# Mutating a minibinder against a Streptomyces peptidase inhibitor family I36 protein

Target, a peptidase inhibitor family I36 protein from an unclassified Streptomyces (possibly one domain of it): MRAGVGVAALLMTAATGVASAPSASAAVADCPRGYVCVWNNDVAWGEPTWKSTGNLYDLHSEHGMYIVNNGVPYPGADHIRFSVTAPGGNFQGCLHYPNDPNTDNFVGPVTLHSAVWGGEC

Starting design, an 80-residue minibinder: MSKLESASREELVELLRAIADAAGLRGSAEDFLARISSEGLSEAEEAELIRRKIRNMLRQPRVRASMSDEAYEEFRRLAQ

This is the structural model for those sequences.
């Protein structure tokens, strides 16, 4: 059983374990559970540019935005209503949770005026 | 197999640039390409992000409105 104990030592390598990078996939974008997340591009990858467990206000990107609702179920406070100015005009939207659609995106110069937790779309 | 999934990175870049030119978004496309090239991503990871960019642009009402129906449908076919 000494070898089995050696295998347990591999489990102890939490610092830089071979976390065996699974396939690089769309899941590379990292929005933590309980958060609304925004990237300063219309494609999300890696850490969001902005994130909050509460509301977000007055964010700007010259190169688009990608918005994600990764909240938790909480009737009355688990949907994100947002307001943006982007090429083509002013837009309002609502991101569902747990149901789709829980993301949206915009190309070009974009200002997110608000993203606010609220009730059903 | 979609045409985007089988396209080379060079073909994906060419398609992205063509869509962006048609939509008046070339600056945004070039910024995107520069940013992903600085991230130390594998070639496969870069290609996947470019595919997402193409699909995301083609979903935007502004891009749809920026070109003829024929041009838009051709880009959609190439991106399927």
């Amino acid at each position: 059983m000494r070898a089995g104990v050696g295998v347990a030592a591999l489990l102890m390598t939490a610092a830089t374990g071979v976390a065996s990078a699974p396939s690089a996939s769309a899941a590379v974008a990292d929005c933590p559970r309980g958060y609304v997340c925004v990237w300063n591009n219309d494609v999300a990858w890696g850490e969001p540019t902005w994130k909050s467990t509460g509301n977000l206000y007055d964010l700007h990107s010259e190169h688009g935005m990608y918005i994600v609702n990764n909240g938790v179920p909480y009737p009355g406070a688990d949907h994100i209503r947002f307001s943006v100015t982007a090429p083509g005009g002013n837009f309002q939207g609502c991101l569902h949770y747990p149901n789709d659609p829980n993301t949206d995106n915009f190309v070009g110069p974009v200002t997110l005026h608000s993203a606010v937790w609220g009730g059903e779309c | 197999m979609s045409k985007l999934e089988s396209a080379s990175r060079e073909e994906l870049v060419e398609l992205l640039r063509a869509i962006a030119d048609a939509a008046g978004l070339r600056g945004s496309a070039e910024d995107f390409l520069a940013r992903i090239s600085s991230e130390g991503l594998s070639e496969a990871e870069e290609a996947e992000l470019i595919r997402r960019k193409i699909r995301n642009m083609l979903r935007q009402p502004r891009v749809r409105a920026s070109m003829s129906d024929e041009a838009y449908e051709e880009f959609r076919r190439l991106a399927q």

The structures and binding effects described here, however plausible, are computed predictions and have not been measured.

Candidate 1. The predicted outcome of L41F for engagement of the target is an improvement over the starting design. Leu41, in a binder loop, makes no steady contact, whereas Phe41 packs against the target's Ala26 and Trp45. The larger aromatic side chain probably helps by covering more of the tryptophan, which the binder's Phe32 and Ile36 already touch. Elsewhere, the binder's Gln60 moves a hydrogen bond from the backbone of target Asn105 to that of Val107. This candidate becomes the working design, the best so far and the basis for further mutation.

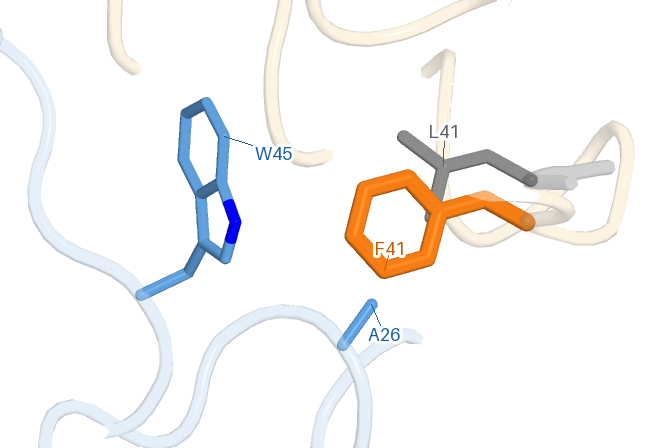
L41F beside the target's Ala26 and Trp45, with the old side chain in gray, the new one in orange and target residues in blue. Throughout, dashed lines are the polar contacts of just the one model drawn; a bond that most other predictions lack is treated as absent in the text.

Candidate 2. Relative to the working design, G24E and R62W together make the predicted interaction much stronger. Binder position 24, in a loop, has no steady contact as either residue. In helix 4, Arg62 packs only on the target's Pro87, while Trp62 reaches Val107 as well, and its broad ring suits these nonpolar loop residues. The binder's Ser28 also gains hydrogen bonds to target His63 and the backbone of Glu62, although Gln60 loses its bond to target Val107. The tryptophan is the more obvious explanation, but the pairing leaves its share uncertain. Both mutations are kept.

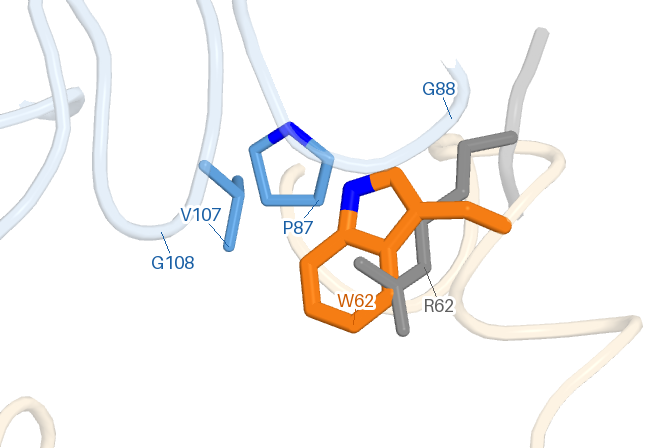
R62W with the target's Pro87, Gly88, Val107 and Gly108.

Candidate 3. What N56Y produces in the model is far weaker binding. Asn56, in binder helix 3, hydrogen-bonds to both the side chain and the backbone of the target's Asp42. With tyrosine there, no reliable bound arrangement emerges, so its contacts cannot be described. A plausible inference is that the bulky ring does not fit where a short polar group meets the target. The working design keeps Asn56.

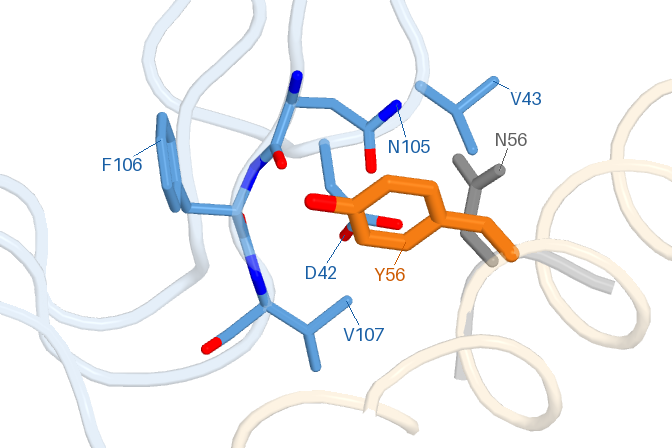
N56Y laid onto the earlier design's pose, near the target's Asp42, Val43 and Asn105.

Candidate 4. After R35Y, the binder is predicted to hold the target much more loosely than the working design does. Arg35, in helix 2, hydrogen-bonds to the target's Asn40 and lies against Trp45, while Tyr35 only grazes the tryptophan. The binder shifts, and its Ser28 loses hold of target Glu62 and His63. New packing by binder Leu49 on target Val43 and binder Trp62 on target Phe91 does not compensate. Arginine seems to supply a flexible reach and a polar tip that the rigid tyrosine cannot reproduce, and it stays.

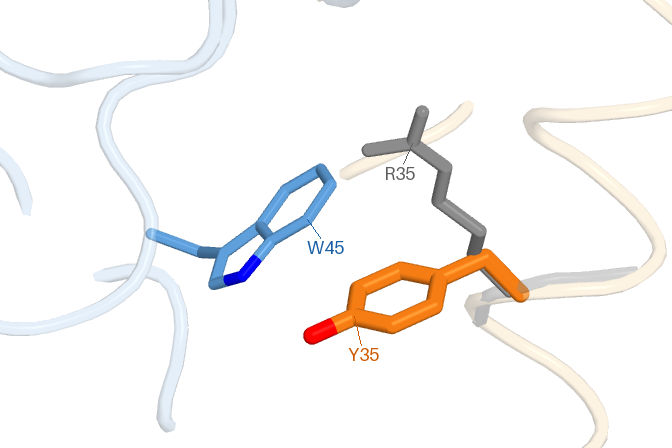
R35Y beside the target's Trp45, with the old binder laid onto the new pose.

Candidate 5. If K53R is made, predicted binding is poorer. Lys53, in binder helix 3, forms a salt bridge with the target's Asp42 and packs on Asp42 and Val43, and Arg53 does the same. The differences appear in helix 2, where Ser28 loses its contacts with target Glu62 and His63, while Asp31 and Arg35 gain contacts with His63, and Arg35 with target Asn41. The larger charged group may disturb the seating of the neighboring helix, though the contacts at position 53 do not themselves explain the loss. Lysine is retained.

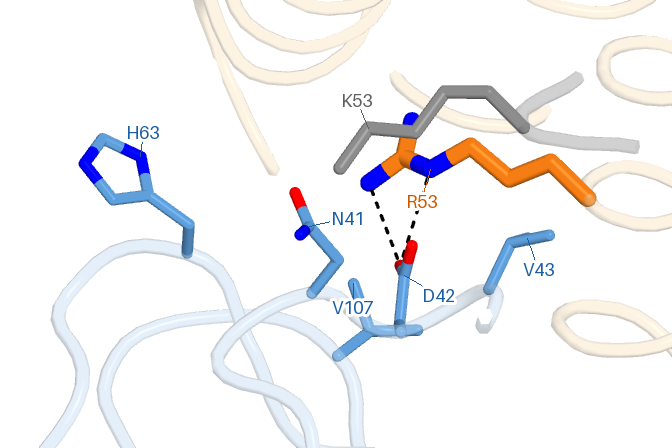
K53R with the target's Asn41, Asp42, Val43 and His63.

Candidate 6. Predicted binding with P61G improves. Neither proline nor glycine at this position in binder helix 4 touches the target steadily, and the only new contact is a distant hydrogen bond from the binder's Glu39 to the target's Trp45. Removing proline's backbone constraint might let the neighboring Gln60 and Trp62 settle more comfortably, but the contacts do not establish this. Gly61 joins the working design.

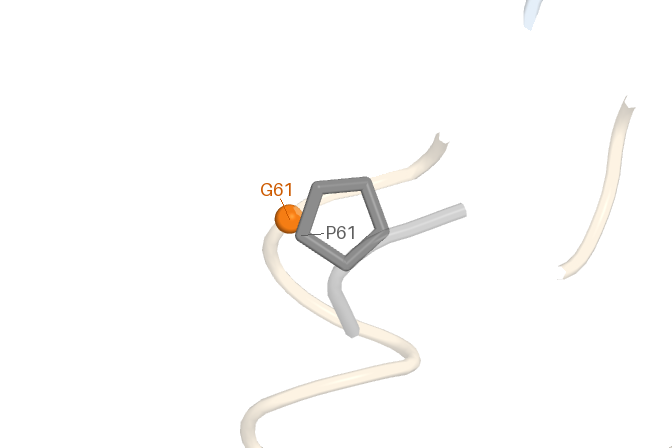
P61G, with no target residue close enough to be drawn.

Candidate 7. The computed outcome of K53R, now in the design carrying Gly61, is a large loss. Arginine again preserves the salt bridge to the target's Asp42 and the packing on Asp42 and Val43. Again the contacts around target His63 rearrange: the binder's Ser28 lets go of it, Asp31 exchanges packing for a hydrogen bond, and Arg35 comes to rest against it. The repetition suggests that this site depends on the shape of the side chain as well as its charge. Lys53 stays.

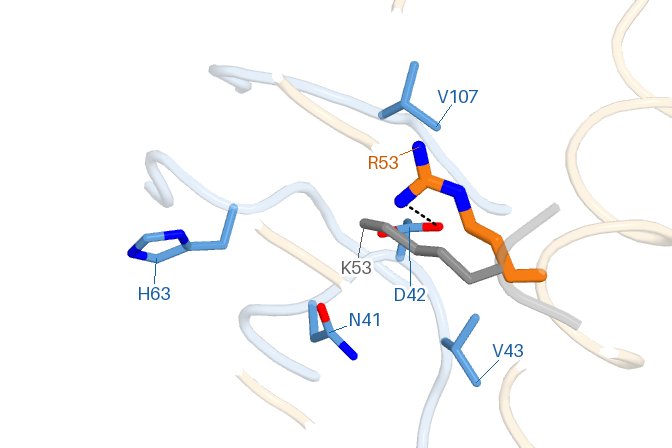
K53R in the Gly61 design, with the target's Asn41, Asp42, Val43 and His63.

Candidate 8. Relative to the working design, D31S with N56S makes the modelled interaction weaker. In binder helix 2, Asp31 packs on the target's His63, which Ser31 scarcely reaches. Ser56 keeps hydrogen bonds to target Asp42 and Asn105, but lacks the asparagine's bond to the Asp42 backbone and its packing on Asn105. The binder's Arg59 gains a bond to Asn105, while its Ser28 and Glu45 lose packing on target His63 and Ala26, respectively. Shortening two side chains may simply leave too little contact. The pair is not adopted.

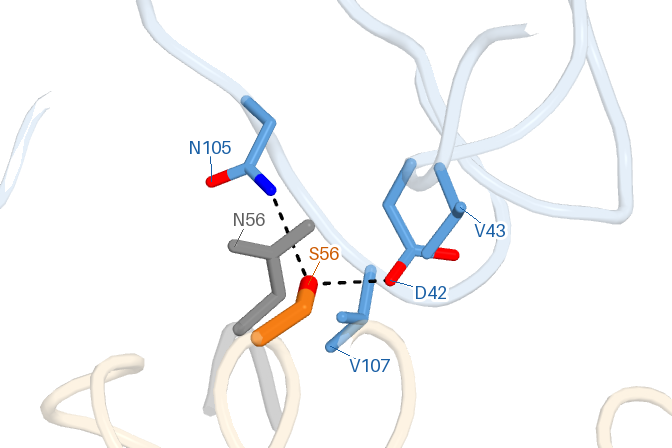
N56S with the target's Asp42, Val43, Asn105 and Val107.

Candidate 9. What E45D, N56S and Q60E produce together is tighter predicted binding. In binder helix 3, Glu45 packs on the target's Pro22, Ser23 and Ala26, whereas Asp45 only brushes Ser25 and Ala27. Ser56 again bonds to target Asp42 and Asn105. In the following binder loop, Glu60 gives up the glutamine's contacts with the target's strand residues Asn105 and Phe106, keeps its packing on Val107 and bonds to that residue's backbone. The binder's Trp62 also gains a bond to the Val107 backbone, and Lys53 gains one to target Asn41. These new hydrogen bonds may outweigh the lost contacts, but no single mutation can be credited. All three are carried forward.

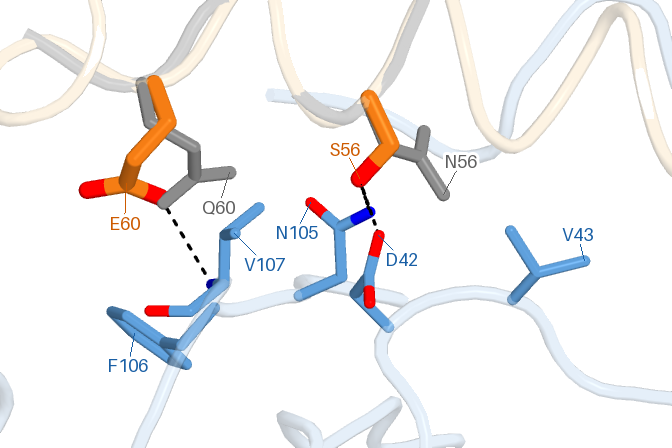
N56S and Q60E with the target's Asp42, Asn105, Phe106 and Val107, the old binder laid onto the new pose.

Candidate 10. After D31S and W62R, the binder is expected to grip the target more loosely than the working design does. Ser31 still packs on the target's His63. Trp62 covers target Pro87, Gly88 and Val107, but Arg62 turns to a salt bridge with Asp104, a bond to the Asn105 backbone and packing on Phe106. The binder's Glu60 loses target Val107, although its Leu25 gains packing there. The new polar contacts seem a poor exchange for the ring's coverage, with the caveat that two residues change. Neither mutation is kept.

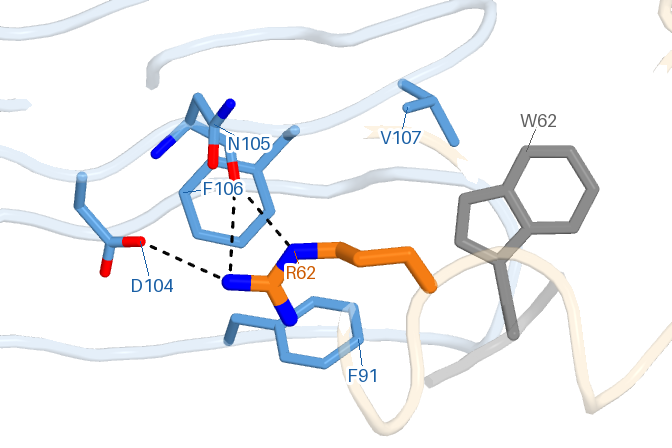
W62R with the target's Asp104, Asn105, Phe106 and Val107, the old binder laid onto the new pose.

Candidate 11. If F32M is made, binding is predicted to be comparable. Phe32, in binder helix 2, packs on the target's Val43 and Trp45, and methionine reaches both. The binder's Ser28 loses its hydrogen bonds to target Glu62 and His63 at no evident cost. Position 32 therefore appears to need nonpolar bulk, which need not be aromatic. With nothing gained, the working design keeps phenylalanine.

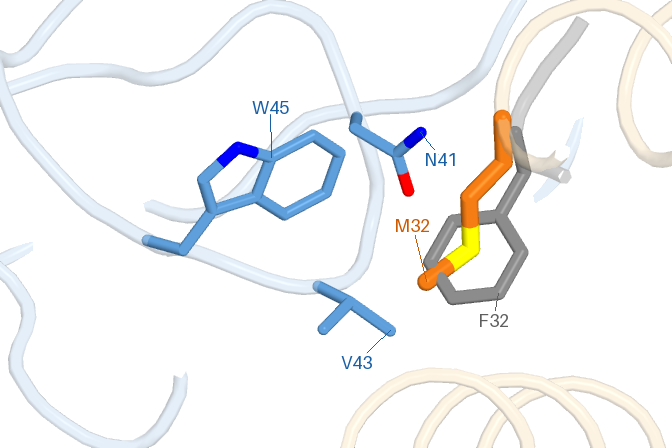
F32M with the target's Asn41, Val43 and Trp45.

Candidate 12. Modelled binding with L49M and W62R worsens. In binder helix 3, Leu49 packs on the target's Ala27, while Met49 lies against Ala26 and Trp45. Arg62 once more leaves the Pro87 patch for target Asp104, Asn105 and Phe106, and the binder's Glu60 again loses Val107. Gains elsewhere, including a second salt bridge to Asp104 from the binder's Arg59, do not make up the difference. Because candidate 10 shares both W62R and this rearrangement, loss of the tryptophan is the likelier cause. The working design is unchanged.

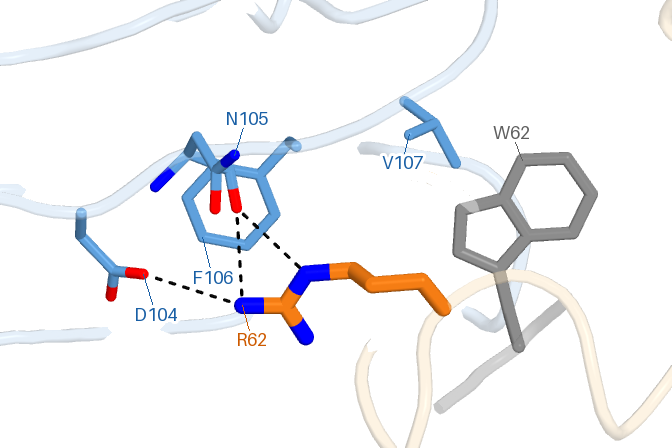
W62R near the target's Asp104, Asn105, Phe106 and Val107, with the old binder laid onto the new pose.

Candidate 13. The predicted outcome of R35N with W62V is a large loss. The model cannot place this binder on the target with confidence. Asparagine is probably too short to span the target's Asn40 and Trp45 as Arg35 does. Valine is nonpolar, but it has neither tryptophan's area nor the ring NH that can bond to the backbone of target Val107. Either mutation or both could be responsible, and both are discarded.

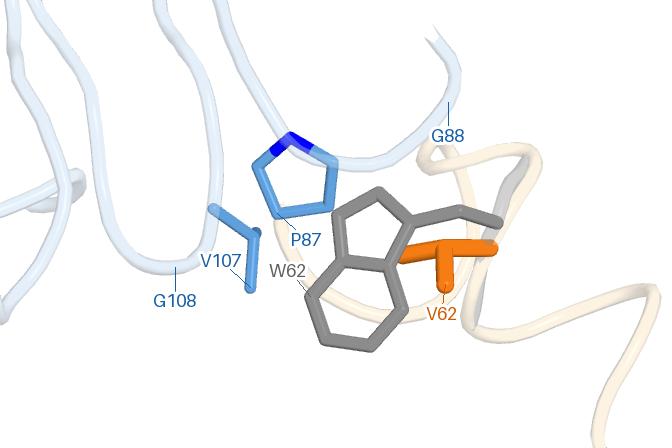
W62V with the target's Pro87, Gly88, Val107 and Gly108.

Candidate 14. Relative to the working design, R35A, K53R and W62R make the computed interaction far weaker. No dependable complex is found. Alanine removes the binder's reach to target Asn40, Arg53 replaces the lysine that engages target Asn41, Asp42 and Val43, and Arg62 removes the ring from target Pro87 and Val107. K53R is unfavorable even alone, so this result says little about the separate cost of the other two. None is adopted.

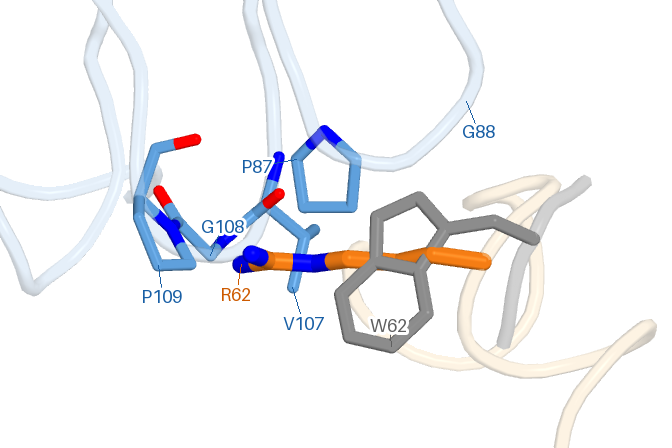
W62R laid onto the earlier design's pose, near the target's Pro87, Gly88 and Val107.

Candidate 15. What K53Q produces is much weaker predicted binding. Here too the binder has no convincing position on the target. Glutamine can form hydrogen bonds, but it is shorter than lysine and uncharged, so it cannot make the salt bridge to the target's Asp42. Taken with the arginine results, this suggests that the site needs both a positive charge and lysine's slender shape. Lys53 remains.

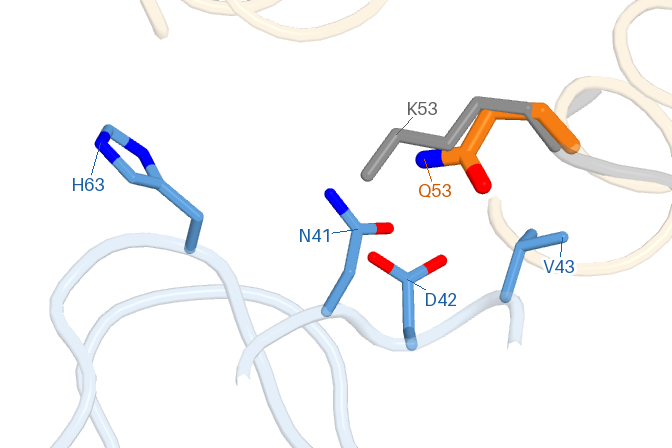
K53Q laid onto the earlier design's pose, near the target's Asn41, Asp42, Val43 and His63.

Candidate 16. After G27T and L49A, the modelled binder holds on more loosely than the working design does. Gly27, in binder helix 2, is in slight contact with the target's His63, and Thr27 has no steady contact at all. Ala49 gives up the leucine's packing on target Ala27 and only skims Val43, which the binder's Phe32 also ceases to pack against. Trimming the leucine may loosen this nonpolar cluster, although threonine could also strain a backbone suited to glycine. The pair is set aside.

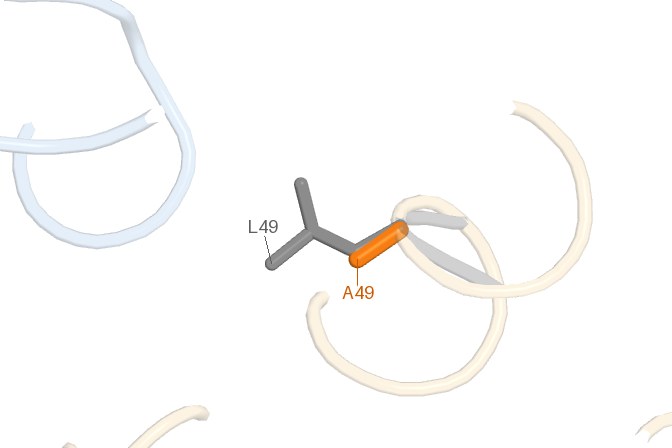
L49A, with the old binder laid onto the new pose and no target residue close enough to be drawn.

Candidate 17. If F41S, K53R and S56D are made, predicted binding is far poorer. The bound arrangement is too uncertain to yield contacts. Ser41 lacks the ring that packs on the target's Trp45, and Arg53 repeats an unfavorable substitution. Asp56 would put a negative charge where serine bonds to the target's Asp42, inviting repulsion. Each is a plausible liability, but their effects cannot be separated, and the working design stands.

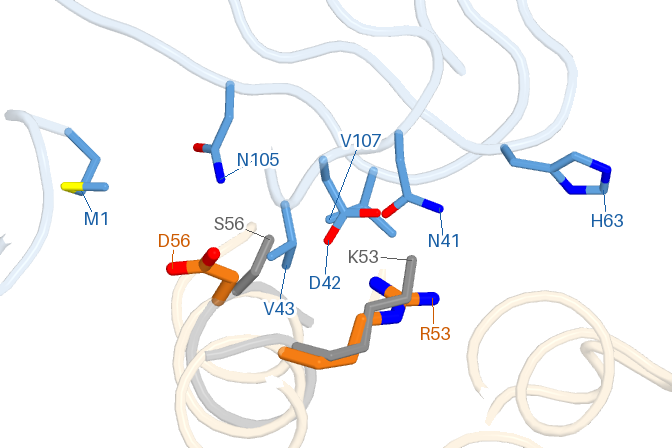
K53R and S56D laid onto the earlier design's pose, near the target's Asn41, Asp42, Val43 and Asn105.

Candidate 18. Predicted binding with D31S holds. Asp31's packing on the target's His63 dwindles to a light touch, and the binder's Ser28 loses its bond to the backbone of target Glu62. These contacts appear to contribute little. The result strengthens the case against W62R in candidate 10. It also hints that N56S costs something in candidate 8, although that comparison involves an earlier design. The working design keeps Asp31.

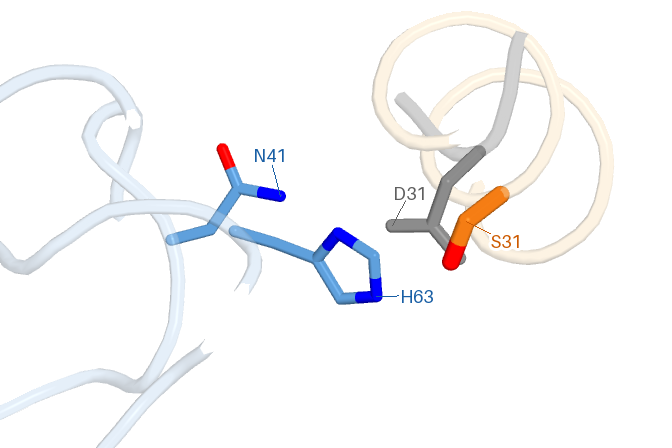
D31S with the target's Asn41 and His63.

The best design overall is candidate 9, which carries G24E, L41F, E45D, N56S, Q60E, P61G and R62W. Its interface is modelled with confidence, and it is predicted to bind far better than the starting design.

Final design: MSKLESASREELVELLRAIADAAELRGSAEDFLARISSEGFSEADEAELIRRKIRSMLREGWVRASMSDEAYEEFRRLAQ

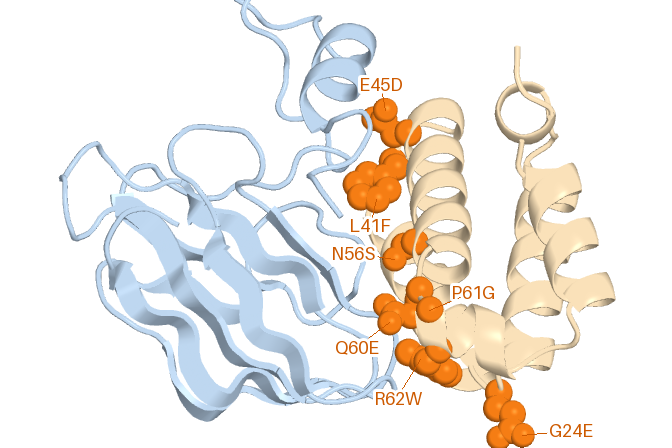
The whole final complex, with the target in pale blue, the binder in pale orange and the side chains that differ from the start as orange spheres.

The predictions favor a binder that joins two nonpolar patches on the target's loops with closely fitted polar contacts between them. On the first patch, target Val43 and Trp45, they favor phenylalanine at binder position 41 and a sizeable nonpolar residue at 32, either phenylalanine or methionine, with Ile36 and Leu49 alongside. Binder position 35 does best as arginine, which lies on Trp45 while reaching target Asn40. On the second patch, target Pro87, Gly88 and Val107, they favor tryptophan at binder position 62, preceded by glycine in place of proline.

Between the patches, the target's Asp42 calls for lysine at binder position 53 and a small, neutral hydrogen-bonding residue at 56. Serine there is favored only as part of the combination with Asp45 and Glu60, the latter bonding to the backbone of target Val107. The edge of the interface at target His63 is more forgiving, accepting aspartate or serine at binder position 31.

The predictions argue against arginine or glutamine at binder position 53 and tyrosine at 35 or 56. Less directly, since the evidence comes from combined mutations, they discourage shortening Arg35 or Leu49, placing an acid at 56, and trading the ring of Trp62 for a salt bridge.